# Nanobody edits against a bacterial ABM domain

The nanobody covers a surface of its target, a bacterial ABM domain-containing protein, where methionine-rich helices lie beside a proline-containing loop and a β-strand. All structures and binding effects described here come from computational prediction, with nothing measured experimentally.

Target: MSKVSMVGKITCKDGQGDAMEAVFADMVAACKDESGLEIYSYHRGDNNTYWFFALMTNQEAMKGHGQNDAMKQAMAAFGSVMAAPPEMHVTTPVVANGFDC

Starting nanobody: QLQLVESGGGLVQAGGSLRLSCTASGSTLIMGWFRQGPGKEREFVASIMVLYDVTYYADSVKGRFTISRDNAKNTLYLQMNSLKSEDTAVYYCAANPGTPSPDGGWHWGKGTRVTVSS

Predicted complex (target, then binder):
């Protein structure tokens, strides 16, 4: 079966970029032991936007990621720095260099 | 297509409480409440990231409103306490099932009216 991915966008309050990136760092660190989370990255875009990609081995790994208490704890800081609710999409990788689909 | 059905709106006196409900017909990644007051643009009120069970609130409602979800009923709630006249609005349930749609992945309910009298 194909792996499962998520792509999304997070919009930051003006002037809160450093704080937002610190939250991302805490979130990524909280997931370091999730063997089923194969790639997890945050990317700085234009106009106070950040974009993320997550690659999970399967649906079971995605469910486990959602139940990671350390991740939930790290995410608590989002409320002070987000300008809008996140946009998220569950996707299926079709073709890639750098990882197996 | 994902369907969202709100209920629970009504007339309430300032300082009072009201609970809104929204039942979704399918799975969602993010659910939330938005509102549009008279002569104003639609604004964010509260959201829950379903995968993580993590909630976020607009500053104007923090400490007064509580968003929650009943997974078994696929129902989103907004408990509104200490209501003020500026909370008067049409409240919209919104959800993002994680699949593309014309409105950026968001689906909207028809709204439920809340009127706070002084």
């Amino acid at each position: 079966m194909s792996k499962v991915s998520m792509v999304g966008k997070i919009t930051c309050k003006d002037g809160q970029g450093d704080a937002m990136e610190a939250v991302f760092a805490d979130m990524v660190a909280a997931c370091k032991d999730e063997s089923g989370l194969e790639i997890y990255s945050y990317h700085r875009g234009d106009n106070n936007t950040y974009w993320f990609f997550a690659l999970m081995t399967n649906q079971e790994a995605m469910k486990g990621h959602g139940q990671n208490d350390a991740m939930k704890q790290a995410m608590a800081a989002f409320g002070s720095v987000m300008a809008a609710p996140p946009e998220m999409h569950v996707t299926t990788p079709v073709v890639a260099n750098g990882f197996d689909c | 297509q994902l369907q969202l059905v709100e209920s629970g709106g009504g007339l309430v006196q300032a300082g009072g409480s009201l609970r809104l409900s929204c039942t979704a017909s399918g799975s969602t990644l993010i659910m939330g409440w938005f509102r549009q007051g008279p002569g104003k643009e639609r604004e964010f009120v509260a959201s829950i990231m379903v995968l993580y069970d993590v909630t976020y609130y607009a500053d104007s409602v923090k400490g007064r409103f509580t968003i929650s979800r009943d997974n078994a009923k696929n129902t989103l709630y907004l408990q509104m306490n200490s209501l003020k006249s500026e909370d008067t609005a049409v409240y919209y349930c919104a959800a993002n099932p994680g699949t593309p749609s014309p409105d950026g992945g968001w689906h909207w309910g028809k709204g439920t009216r809340v009127t706070v009298s002084s």

Numbering is sequential along each chain, rather than by an antibody scheme. Edited residues always belong to the binder. The starting nanobody is the initial running best, and edits carry forward only where stated.

## The helical face and strand edge

Candidate 1 makes S47→D, L51→F, Y52→F and T99→R. L51 rests against target M6, M62 and G66, while Y52 hydrogen-bonds to target H65 and touches G66, M71 and M75. S47 and T99 graze target P85 and H89, respectively. The predicted effect is negative. No reliable binding arrangement emerges, so the cause is uncertain, although phenylalanine lacks Y52's hydrogen-bonding hydroxyl.

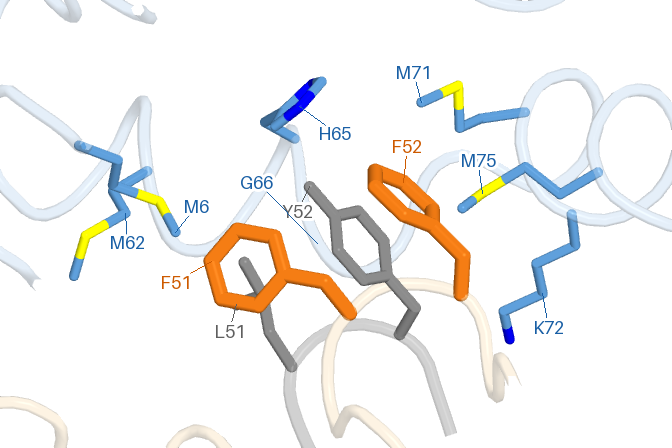
Y52→F and L51→F near target M62, H65 and M75, with old side chains gray, new ones orange and target residues blue. Only one of the repeated predictions is pictured each time, with dashes for its possible hydrogen bonds; the text counts only contacts that most of the models share.

Candidate 2 pairs L51→F with G98→F. L51 has the same neighbors as above, and G98 forms a backbone-to-backbone hydrogen bond with target V90. This candidate is predicted to bind more tightly and becomes the running best. F51 additionally reaches target H65 and M88, while F98 keeps the backbone bond and lies against V90. Elsewhere, binder F34 and S47 gain contact with target P85, and binder N96 with target E87. The rings probably cover more nonpolar surface, though their contributions cannot be separated.

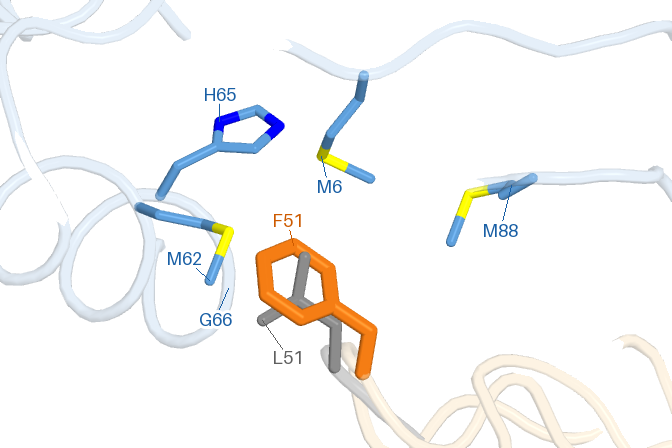
L51→F among target M6, M62, H65, G66 and M88.

Candidate 3 carries Y52→F and W106→F. Y52 hydrogen-bonds to target H65, and W106 touches target P85 and hydrogen-bonds to E87. The modelled interface deteriorates. The new rings retain much of the packing, but both bonds disappear, as does one from binder P97 to target H89. The polar groups on the original rings may therefore matter.

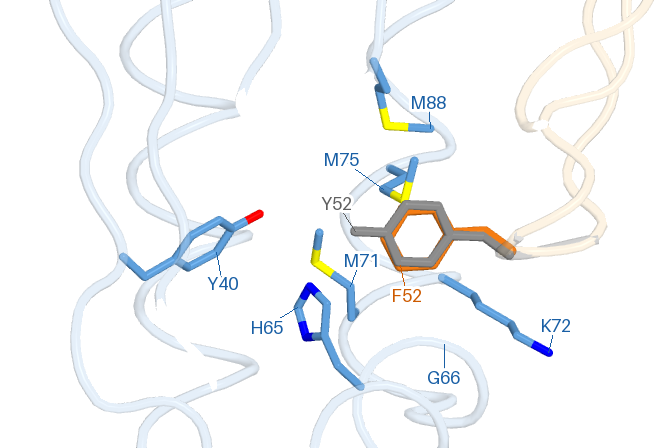
Y52→F beside target H65, M71 and M75.

Candidate 4 combines F51→D, Y52→E, Y56→T and N96→G. The old aromatic residues cover the target helices, with Y56 against F78 and G79, while N96 hydrogen-bonds to the backbone of target M88. A much weaker binder is expected, and its placement is unresolved. Exchanging rings for carboxylates beside methionines plausibly sacrifices nonpolar contact while making burial costly.

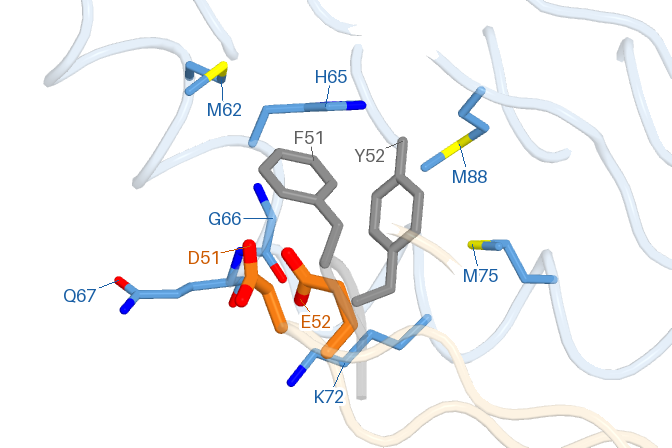
Y52→E and F51→D, overlaid on the earlier pose, near target M62, H65 and M75.

Candidate 5 makes Y52→E and F98→V. Y52 sits among target H65, G66, M71, M75 and M88, and F98 lies against target V90. The predicted effect is strongly negative. E52 retains only target M75, and the V98 backbone bonds to target Q59 instead of V90, suggesting disruption at both helix and strand.

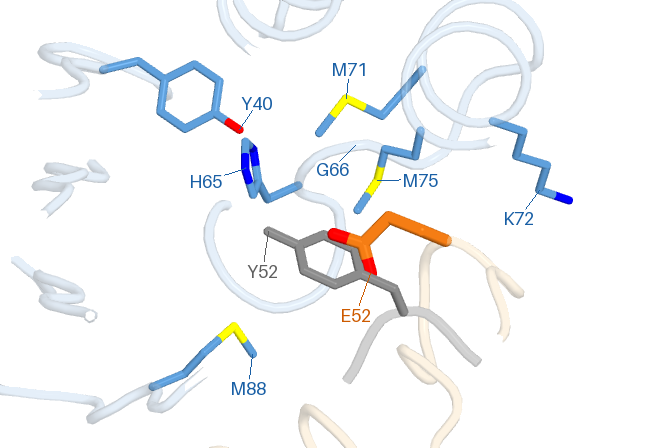
Y52→E near target H65, M75 and M88.

## The methionine patch and proline loop

Candidate 6 introduces M49→F and T99→R. M49 contacts target M75, P86 and M88, whereas T99 only brushes target H89 and V90. The pair is predicted to be helpful, and both edits join the running best. F49 trades target M88 for F78 and M82, while R99 skims the target from H89 to T92. Binder I30 and F51 lose target E87 and M88, respectively. A better fit of the ring in this nonpolar patch is plausible, but arginine may contribute too.

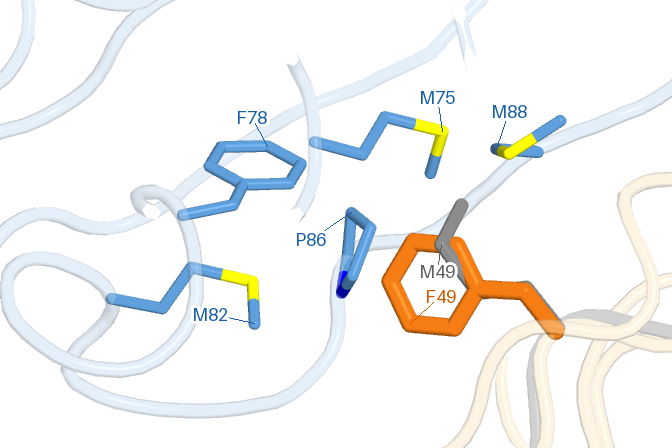
M49→F among target M75, F78, M82, P86 and M88.

Candidate 7 makes S47→R and T55→P. S47 touches target P85, and T55 has no consistent target partner. It is predicted to bind far more weakly. The binder has no dependable placement, leaving crowding by arginine or backbone restriction by proline as guesses.

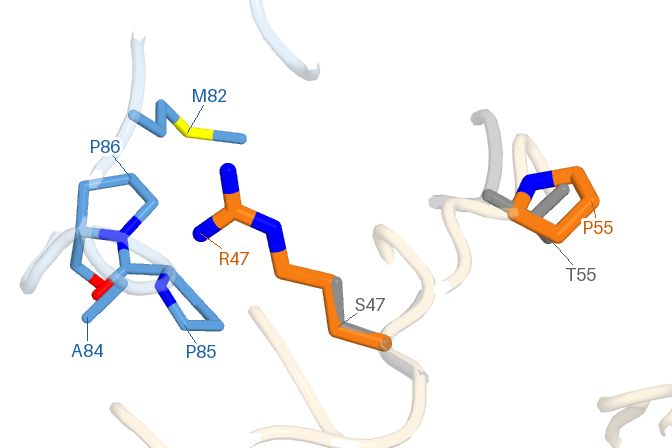
S47→R and T55→P, overlaid on the earlier pose, with target M82, A84, P85 and P86.

Candidate 8 combines L29→F, Y52→M, P97→R and R99→S. L29 lies along target M88 to V90, Y52 bonds to target H65, the P97 backbone bonds to target H89, and R99 grazes that strand. The modelled interface deteriorates sharply. Without a trustworthy complex, damage at the helix cannot be distinguished from damage at the strand.

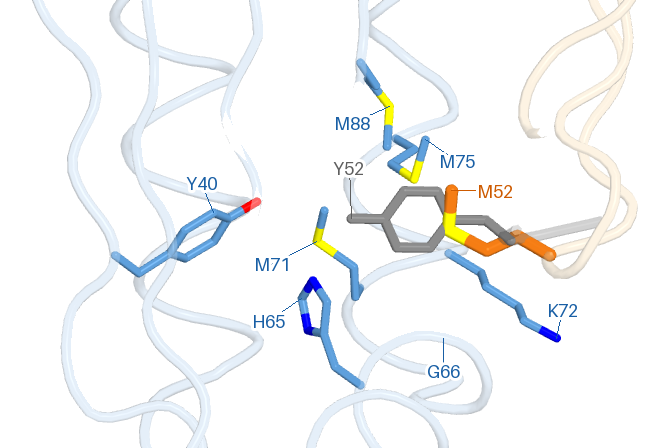
Y52→M, overlaid on the earlier pose, near target H65, M71 and M75.

Candidate 9 carries F98→L and R99→T. F98 now touches target M62 as well as V90, and R99 lightly meets target H89 to T92. A weaker binder is expected. L98 preserves the backbone bond to target V90 but loses the ring's packing, and T99 no longer reaches target T91 or T92. Side-chain reach seems to matter here, beyond the backbone pairing.

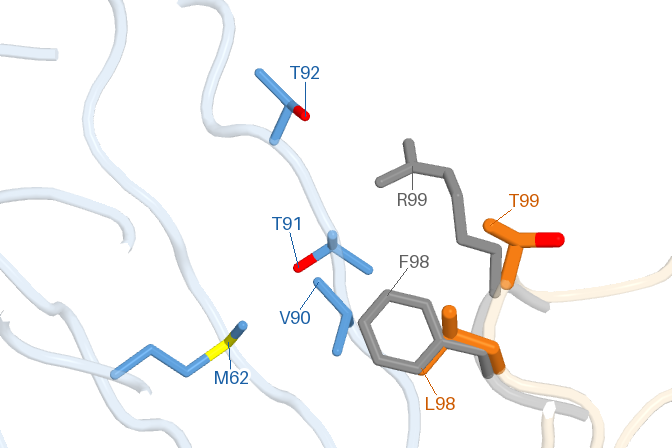
F98→L and R99→T beside target M62, V90, T91 and T92.

Candidate 10 makes S47→R, T55→P, P102→G and W106→Y. S47 meets target P85, and W106 spans target P85 to E87, while T55 and P102 lack steady target contacts. The modelled interface improves, and all these edits enter the running best. R47 rests on target P86, and Y106 covers both target prolines while hydrogen-bonding to the P86 backbone. P55 and G102 make no steady contact.

Since candidate 7 shares the first two edits and the same parent, the difference lies in P102→G, W106→Y or both. Perhaps the smaller tyrosine makes room for arginine while supplying its new bond.

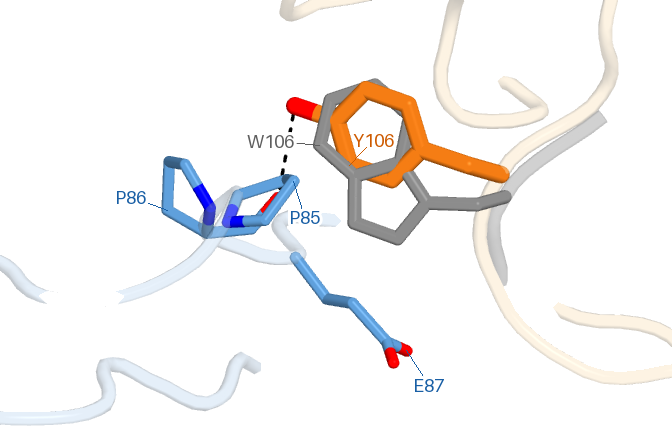
W106→Y beside target P85, P86 and E87.

## Across the helices and loop

Candidate 11 introduces F51→M, Y52→R, N96→L and R99→K. F51 and Y52 both contact target H65 and M88, N96 bonds to the target M88 backbone, and R99 now bonds to target T92. The set is predicted to be very harmful, and the binding geometry is uncertain. Leucine cannot reproduce asparagine's side-chain hydrogen bond, and a charge at position 52 may suit the surrounding methionines poorly.

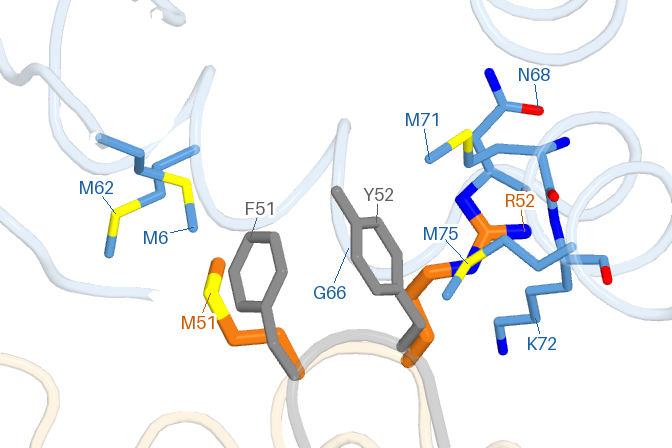
Y52→R and F51→M, overlaid on the earlier pose, near target M6, M62, M71 and M75.

Candidate 12 makes F51→L and Y106→W. F51 sits among target M6, M62, H65, G66 and M88, and Y106 bonds to target P86. Predicted binding is far weaker, with no well-defined complex. As in candidate 7, binder R47 coexists with W106, consistent with crowding, although losing the F51 ring may also count.

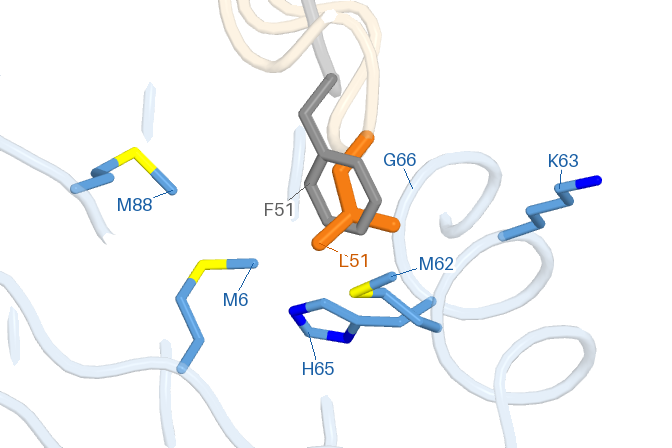
F51→L near target M6, M62, H65 and M88.

Candidate 13 combines F49→M, F98→L, R99→T and Y106→W. F49 touches target M75, M82 and P86, while the others bond to target V90, T92 and P86, respectively. The predicted effect is strongly negative, and the contacts cannot be read reliably. The set repeats candidate 9's edits and the R47/W106 pairing, so methionine alone cannot be blamed.

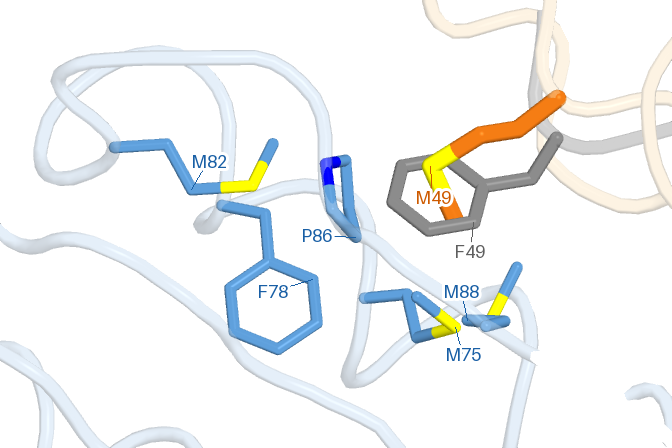
F49→M among target M75, F78, M82 and P86.

## The loop and strand margins

Candidate 14 carries R47→E and G105→S. R47 lies against target P86, and G105 just reaches target E87. It is expected to be a much weaker binder. E47 only brushes the target loop, although S105 makes closer contact with E87. Lost packing or repulsion from that target glutamate could contribute, but neither is established.

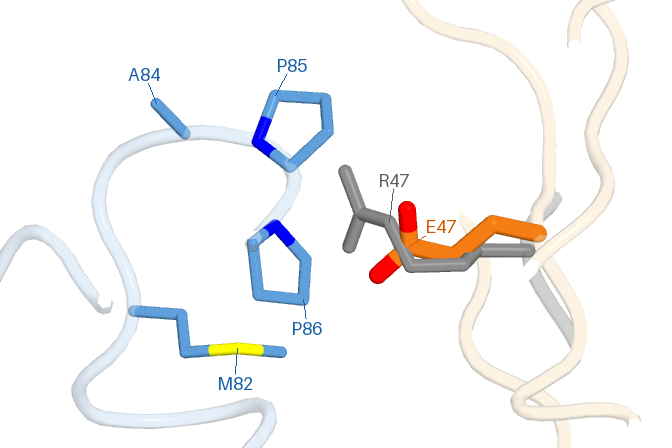
R47→E beside target M82, A84, P85 and P86.

Candidate 15 makes Y52→G and F98→T. Y52 occupies the site around target H65, and F98 covers target V90. The modelled interface deteriorates greatly, leaving no credible arrangement. Removing both rings probably strips packing from two separate parts of the site.

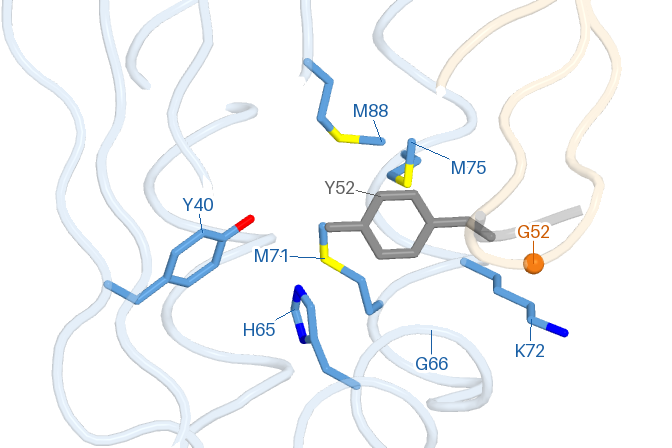
Y52→G, overlaid on the earlier pose, near target H65, M71 and M75.

Candidate 16 introduces R47→S, F51→L, F98→A and R99→T. The old residues meet target P86, the M6/M62 patch, V90 and T92, respectively. It is predicted to bind much more weakly. The binder shifts, L51 moves to target K63 and Q67, and the other edited residues make only glancing contacts. Together, the smaller side chains seem unable to hold the earlier position.

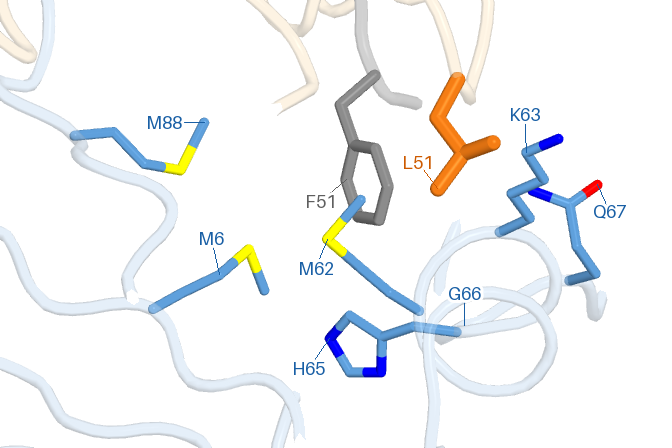
F51→L with target M6, M62, K63 and Q67.

Candidate 17 pairs R99→T with G105→A. R99 hydrogen-bonds to target T92, and G105 grazes target E87. The pair is predicted to be very harmful. The T92 bond vanishes, and binder N96 and P97 lose packing against the target strand. Shorter reach at position 99 or reduced flexibility at 105 could unsettle this binder loop.

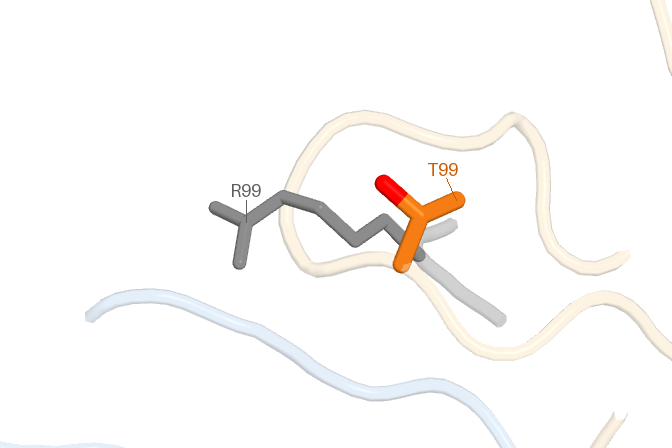
R99→T, with the old binder overlaid on the new pose and no target residue close enough to draw.

## The whole interface

Candidate 10 is the overall best and is predicted to bind far more tightly than the start, with a confidently modelled interface. It carries S47→R, M49→F, L51→F, T55→P, G98→F, T99→R, P102→G and W106→Y.

Final nanobody: QLQLVESGGGLVQAGGSLRLSCTASGSTLIMGWFRQGPGKEREFVARIFVFYDVPYYADSVKGRFTISRDNAKNTLYLQMNSLKSEDTAVYYCAANPFRPSGDGGYHWGKGTRVTVSS

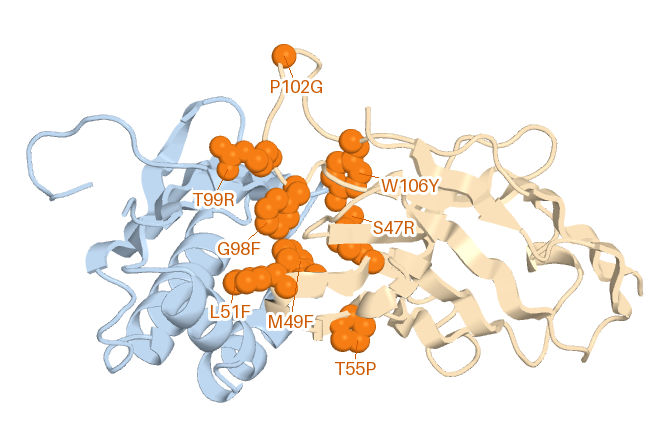
The final complex, with the target pale blue, the binder pale orange and side chains that differ from the start as orange spheres.

The predictions favor aromatic coverage of this target's nonpolar surface, supported by hydrogen bonds. Binder F49 and F51 cover the methionine patches, while Y52 and Y56 combine packing with bonds to target H65 and the M75 backbone. Along the target strand, the favored binder has nonpolar L29 and I30, hydrogen bonds from N96 and the P97 backbone, a ring at 98 and a long hydrogen-bond donor at 99. At the target's proline loop, binder R47 is favored in company with Y106, P55 and G102.

Because the edits come in groups, these individual preferences remain inferences. The predictions argue against charged or smaller residues at binder positions 51 and 52, trimming 98 and 99, an acidic residue at 47, replacing G105, and pairing R47 with W106.